# Mutating a nanobody against a winged helix-turn-helix regulator

The target was a winged helix-turn-helix transcriptional regulator from a Bacillota bacterium.

Target sequence: MRELVRVYKALSDESRLRILAALADTRYGVCDLARHLGLSQPTLSHHLKILRDTGLVSAERDGPSTYCTLNAEAFERYGICIDKLLTRCRQTAWKTTTE

Starting nanobody, numbered sequentially along the chain: QVQLVESGGGLVQAGGSLRLSCAASGRPIRDYAMGWFRQAQGKEREFVATILGRLGRTYYTNSVKGRFTISRDDATNTVYLQMNSLKPEDTAIYYCAALSGGGGGDYFRRGEYPYWGQGTQVTVSS

Co-folded model of the target and the binder:
Amino acid sequence: MRELVRVYKALSDESRLRILAALADTRYGVCDLARHLGLSQPTLSHHLKILRDTGLVSAERDGPSTYCTLNAEAFERYGICIDKLLTRCRQTAWKTTTE
Amino acid sequence: QVQLVESGGGLVQAGGSLRLSCAASGRPIRDYAMGWFRQAQGKEREFVATILGRLGRTYYTNSVKGRFTISRDDATNTVYLQMNSLKPEDTAIYYCAALSGGGGGDYFRRGEYPYWGQGTQVTVSS
């Protein structure tokens, strides 16, 4: 029960939802992610720690850089449909005549 | 770094079908936005289809909707483009592309993609 509450608290933040929306589409290096979202690196690091502590985001090393990825299996474990959760966040980033 | 090799192009009659493959190596493609682009003679390279990230969402340019299907096999690290009901206007060199962050979020724009395959020719005779 406390673990699930921590997950929903982690999802209850606009910046963290924007982070998850970006990672749903591609992995990001930390610097690129901060630039993409318009966040300072300390602010991004704070949000990433919260997401990593819940297991929703993973970090992995690829050569000299560390990349963040979305952990889809964690969302499945909590019964969270991330595509539906993030639909509104993507509306502003994806404007096509077919959507 | 991800490396991309396309295959499956060829000559086909109008109304026919082809399946393009894009074998990726180096990194898992489920972490990338993967795209197919095409370039007809004398024209700029244009967006055809994309399949995104861990959720595998797909998008298509209007002229290919209902005829082309992008898919991928994460176990073999391969992206496919199934092209049905081909028209002479589909004649082009088809390129596979991959994007790992750093773009402006516009997965329709060729300038956002740093990684490209060599291309495979598709020719549709009337």
């Amino acid at each position: 029960m406390r673990e699930l509450v921590r997950v929903y608290k982690a999802l209850s933040d606009e910046s963290r939802l924007r982070i998850l929306a970006a990672l749903a589409d591609t992995r990001y290096g930390v610097c690129d992610l901060a630039r993409h979202l318009g966040l300072s690196q300390p602010t991004l690091s704070h949000h990433l720690k919260i997401l990593r502590d819940t297991g929703l985001v993973s970090a992995e090393r690829d050569g000299p850089s560390t990349y963040c990825t979305l952990n889809a299996e964690a969302f499945e474990r909590y019964g969270i449909c991330i595509d539906k959760l993030l639909t509104r966040c993507r509306q502003t980033a994806w404007k096509t005549t077919t959507e | 770094q991800v490396q991309l090799v396309e295959s499956g192009g060829g000559l086909v009659q109008a109304g026919g079908s082809l399946r393009l493959s894009c074998a990726a190596s180096g990194r898992p493609i489920r972490d990338y936005a993967m795209g197919w682009f095409r370039q007809a003679q004398g024209k700029e390279r244009e967006f055809v289809a994309t399949i995104l990230g861990r959720l595998g969402r797909t998008y298509y340019t209007n002229s290919v909707k209902g005829r082309f299907t992008i898919s991928r096999d994460d176990a073999t690290n391969t992206v496919y483009l199934q092209m049905n009901s081909l028209k002479p206007e589909d004649t082009a060199i088809y390129y596979c592309a991959a994007l790992s962050g750093g773009g402006g979020g516009d997965y329709f724009r060729r300038g956002e993609y740093p990684y490209w395959g060599q291309g495979t020719q598709v020719t549709v005779s009337s």

All structures and binding effects described here were predicted by a model, not measured in experiments.

## R54I and F108T

The first variant paired R54I in the binder's CDR2 loop with F108T in CDR3. R54 had hydrogen-bonded to the backbone of target A24 and L70, while F108 had rested against target T96.

The predicted outcome was an improvement in binding, and both mutations were kept. I54 preserved the backbone bond to A24 and packed against target L70 and A72, whereas T108 had no stable contact. Isoleucine plausibly suited that nonpolar patch, though neither mutation could be credited alone.

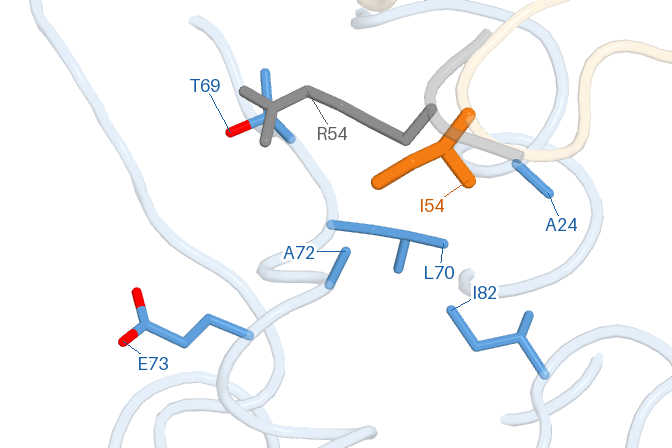
R54I near target A24, L70 and A72, with the old side chain in gray, the new one in orange and target residues in blue. These views use one predicted model apiece and draw its polar contacts as dashes; a bond that most other predictions lack is treated as absent in the text.

## G101E

Binder G101, whose backbone hydrogen-bonded to target T26 and R27, became glutamate. Once G101E was introduced, the predicted interaction weakened sharply, and the glycine stayed.

The model could not place this variant with confidence. Glycine can approach closely and adopt backbone angles that other residues resist, so a side chain probably did not fit here.

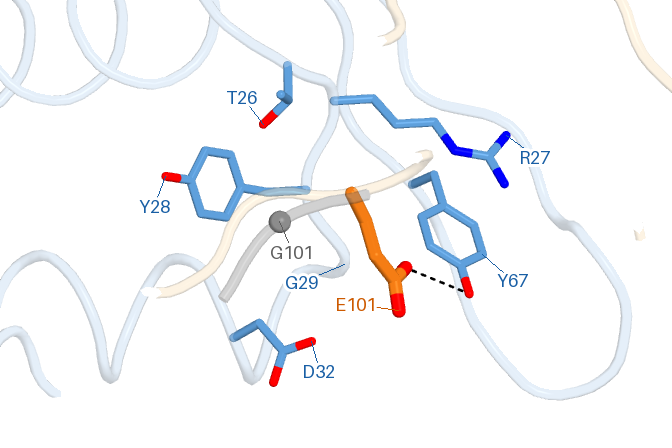
G101E beside target T26, R27 and Y28.

## S100G

S100G removed a small binder side chain that lay against target R27. Taken on its own, it appeared roughly binding-neutral in the prediction, and it was not carried forward.

G100 only grazed target T26, R27 and Y67, and binder D31 now sat near the similarly charged target E60. The serine seemed to contribute little.

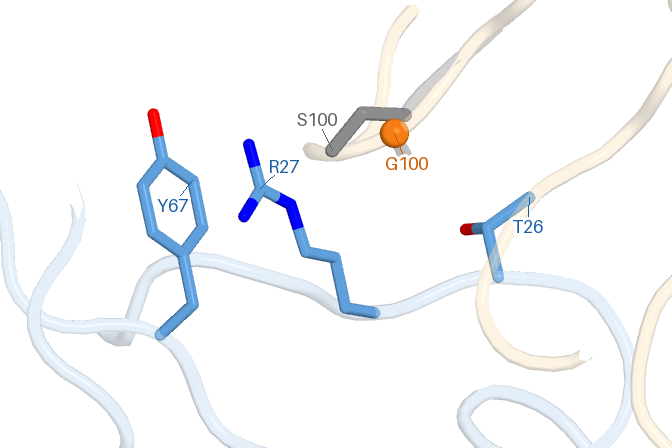
S100G with target T26, R27 and Y67.

## Y107I

Binder Y107, which packed against target D25 and hydrogen-bonded to it, was changed to isoleucine. The model predicted improved binding, making this the best design so far.

The pose shifted. I107 settled against target W94 and T96, and both it and binder G105 formed backbone hydrogen bonds with target K95. Binder L99 reached W94 and binder Y59 reached T96, while binder R57 left target R90. The compact, branched side chain likely helped CDR3 lie along this target loop, backbone to backbone.

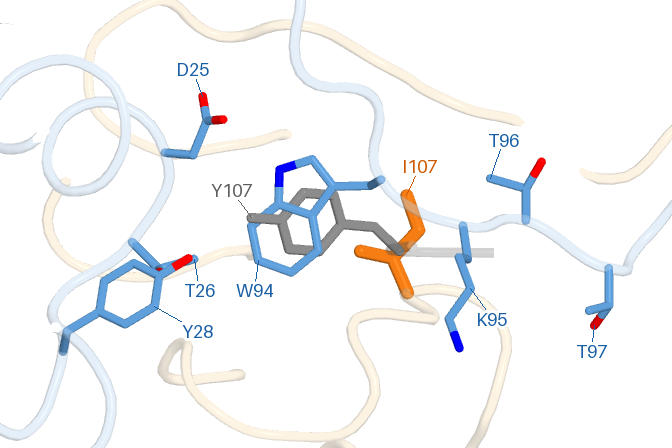
Y107I with target D25, W94, K95 and T96.

## R27F and L52F

This variant put phenylalanine at binder positions 27 and 52. Binder R27 had formed salt bridges with target E60 and D62, despite lying near the target's own R27, and L52 had packed against target D25.

The predicted effect on binding was strongly detrimental, and both mutations were dropped. No reliable pose emerged. Lost charge pairing, crowding near D25 or both could have been responsible.

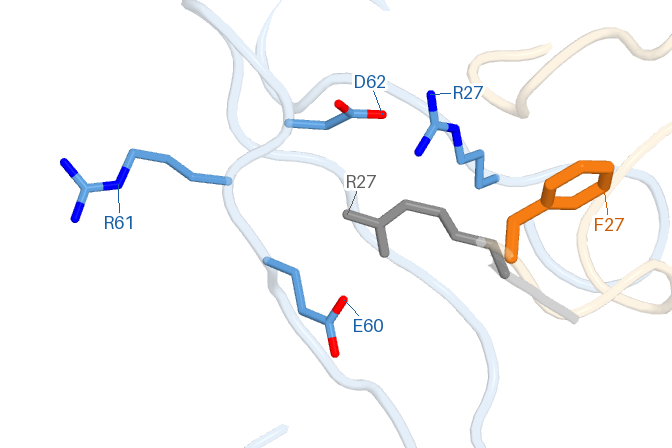
R27F laid onto the earlier design's pose, near target R27, E60 and D62.

## D31E and Y32E

Two neighbors in the binder's CDR1 became glutamate. D31 had shared a backbone hydrogen bond with target R27 and touched target T69, while Y32 had both packed against and hydrogen-bonded to that arginine.

The computed outcome was a decline in binding, so neither was kept. E31 made only glancing contacts, and E32 bonded to target T26 instead. Binder A33 gained a backbone bond to target D25, but binder G105 lost its bond to target K95. Extra negative charge near the arginine apparently could not replace the original fit, though the two effects were not separated.

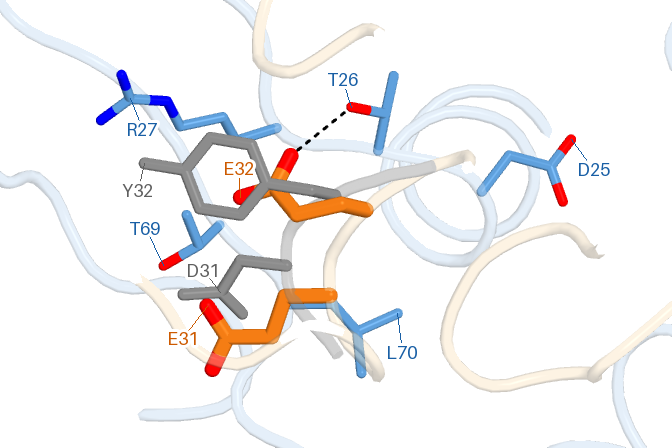
D31E and Y32E with target T26, R27 and T69.

## Y32T

Here binder Y32, the ring lying against target R27, was mutated alone. With Y32T in place, the modelled interaction weakened, and the tyrosine was retained.

T32 scarcely reached target D25, T26 and R27. Some contacts formed elsewhere, but the losses included binder R27's salt bridge to target E60 and binder G101's bond to target T26. Threonine was probably too short to support the target arginine as tyrosine had.

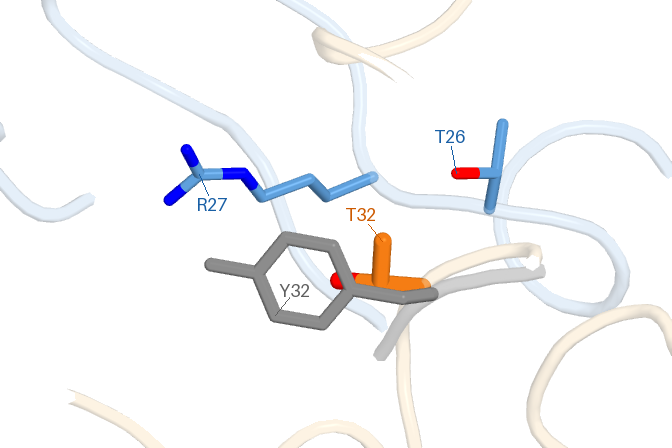
Y32T beside target T26 and R27.

## Y59S

Binder Y59, which leaned on target T96, was shortened to serine. By itself, Y59S appeared to disfavor binding in the model, and it was set aside.

S59 merely brushed target E99, and binder L52 lost its packing against target D25. The aromatic ring may have helped hold this side of the interface in shape.

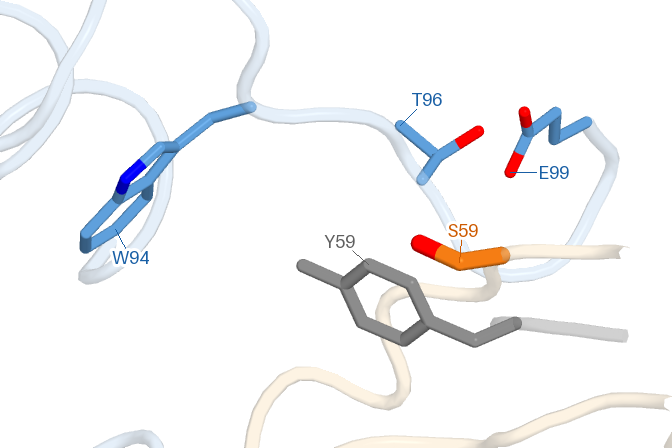
Y59S with target W94, T96 and E99.

## L55K

L55K placed lysine where the binder's leucine had packed against I82 and D83 on a target helix. The model reported severely impaired binding, so the leucine stayed.

There was no trustworthy pose to inspect. Although lysine could in principle pair with D83, putting a charge against nonpolar I82 likely cost more than any such pairing returned.

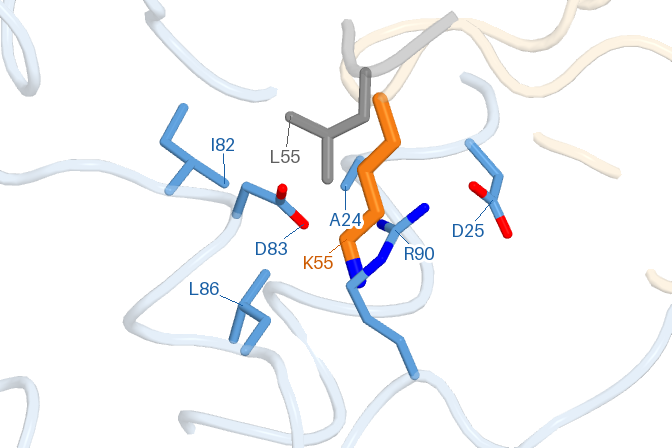
L55K laid onto the earlier design's pose, near target A24, I82 and D83.

## G53Y

Binder G53, joined to target D25 by a backbone hydrogen bond, became tyrosine. The effect on computed binding was highly detrimental, and the variant was discarded.

The model settled on no convincing pose. As at binder position 101, the close approach of the two backbones probably left no room for a large side chain.

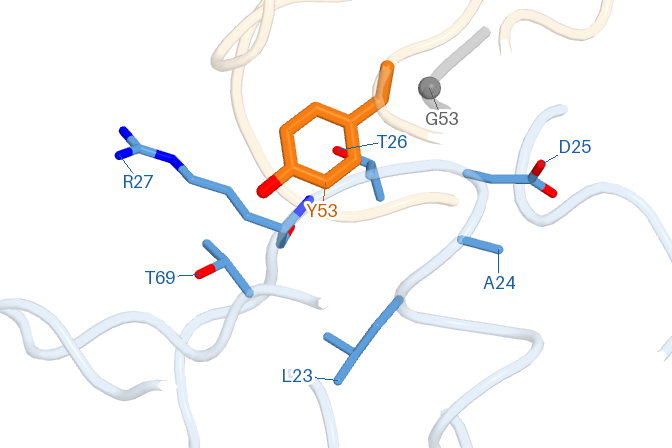
G53Y with target A24, D25 and T26.

## D31Q

Binder D31, with its backbone bond to target R27 and its packing against target T69, was changed to neutral glutamine. The result was an improvement in predicted binding, and D31Q joined the best design so far.

Q31 kept the same contacts, while binder Y59 eased away from target T96, so the contacts did not explain the gain. One possibility was reduced repulsion from target E60, which the aspartate had approached in some earlier structures.

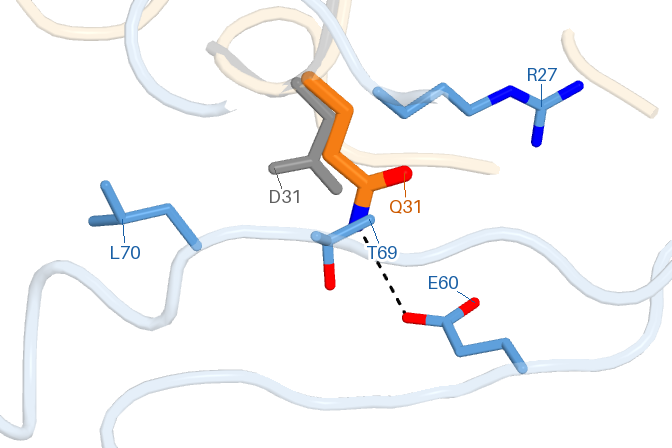
D31Q with target R27, E60 and T69.

## T108Y

By this stage, binder T108 packed against target T96 and hydrogen-bonded to the backbone of target T97. Once it became tyrosine, the predicted interaction weakened greatly, and the threonine was kept.

Y108 only skimmed T97. Binder G105 and D106 lost contacts with target K95, and the salt bridge from binder R30 to target E73 disappeared. A bulky ring seemed to disturb the close fit of CDR3 along the target loop.

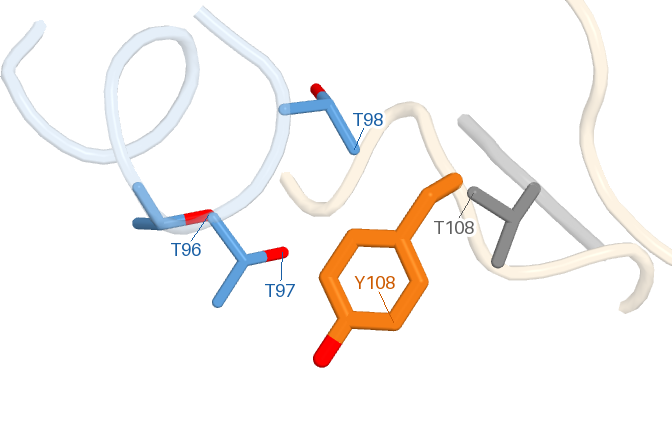
T108Y beside target T96, T97 and T98.

## Y59F

Y59F removed the hydroxyl from binder Y59, which now made only faint contact with target W94 and T96. Taken alone, it appeared to favor binding in the prediction, and it was carried forward.

F59 hardly touched T96, leaving no clear explanation in the contacts. Together with Y59S, this suggested that the ring was useful and the hydroxyl dispensable.

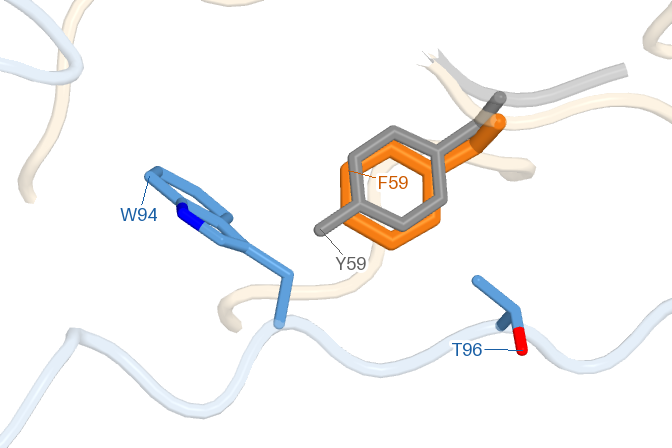
Y59F with target W94 and T96.

## R110E

R110E reversed the charge of a binder residue that had no lasting contact with the target. The model returned essentially unaltered binding, and the mutation was not adopted.

E110 found no steady partner either, so the position was probably too remote for its charge to matter.

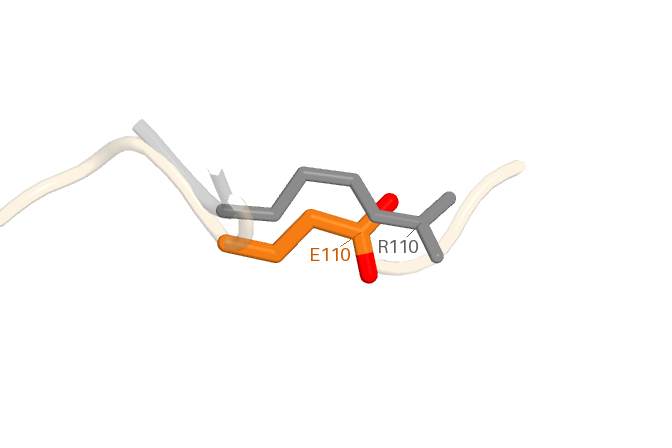
R110E, with no target residue close enough to be drawn.

## L52F

This time L52F was made alone, at a binder leucine that now touched both target D25 and W94. Its predicted effect on binding was very unfavorable, and the leucine remained.

F52 kept both partners, and some new packing appeared elsewhere. However, binder Q1, R27 and Q31 lost hydrogen bonds to target D62, R61 and R27, respectively. The larger ring may have nudged the binder out of alignment. It could also have accounted for the earlier double mutant's result, leaving the effect of R27F unknown.

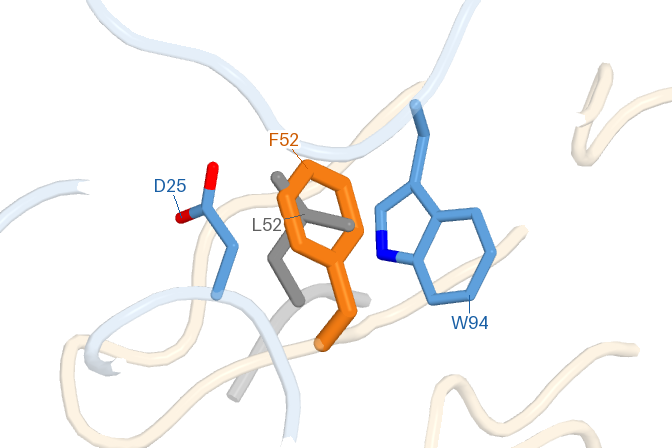
L52F with target D25 and W94.

## I107M

Binder I107, which packed against target W94 and T96 and bonded to the backbone of target K95, became methionine. The modelled outcome was a decline in binding, so the isoleucine stayed.

M107 held on to W94 and K95 but lost T96. Binder L52 also left W94, and binder I54 traded packing on target L70 for A24. A flexible, unbranched chain likely filled this site less snugly.

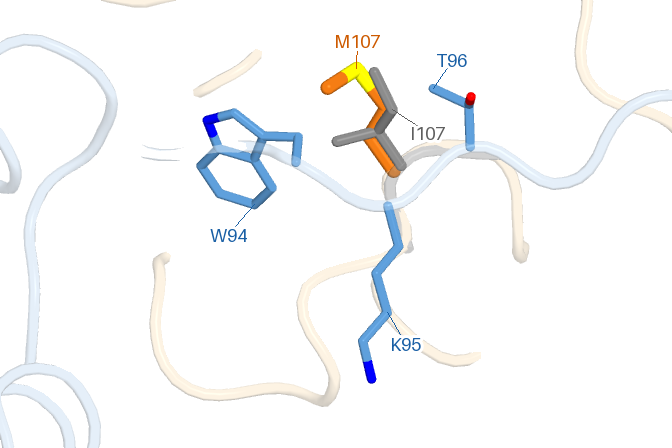
I107M with target W94, K95 and T96.

## The final design: D31Q, R54I, Y59F, Y107I and F108T

The best design overall was the one reached with Y59F. It carried these five mutations, had a confidently modelled interface and was predicted to bind far better than the starting nanobody.

Final sequence: QVQLVESGGGLVQAGGSLRLSCAASGRPIRQYAMGWFRQAQGKEREFVATILGILGRTFYTNSVKGRFTISRDDATNTVYLQMNSLKPEDTAIYYCAALSGGGGGDITRRGEYPYWGQGTQVTVSS

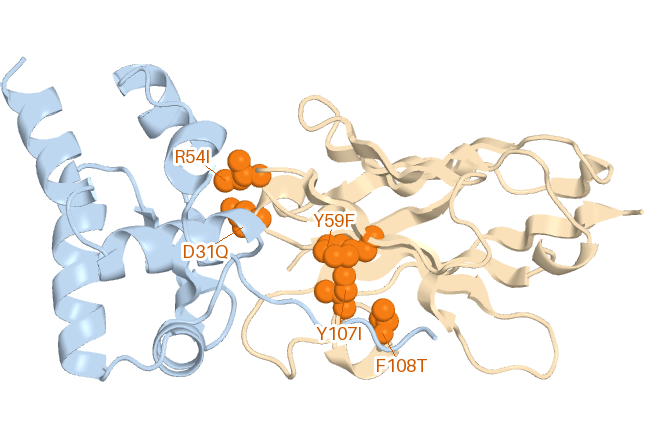
The final complex, with the target in pale blue, the binder in pale orange and side chains that differ from the start as orange spheres.

## What this target wants from a binder

The predictions favored close backbone pairing with two stretches of the target. Along target A24 to R27, the bonds came from binder Q31, G53, I54 and G101. At target K95, they came from CDR3, where the compact, branched I107 and T108 also packed against the surrounding loop.

Around those bonds, the model preferred aliphatic side chains at binder positions 52, 54 and 55, although I54 was only tested alongside another mutation. It also favored neutral glutamine at 31, tyrosine at 32 against target R27, and phenylalanine at 59. Binder R27 and R30 supplied positive partners for target E60, D62 and E73, though neither was tested alone.

The predictions argued against large side chains at binder positions 53 and 101, aromatic bulk at 52 or 108, lysine at 55, methionine at 107 and loss of the ring at 32 or 59.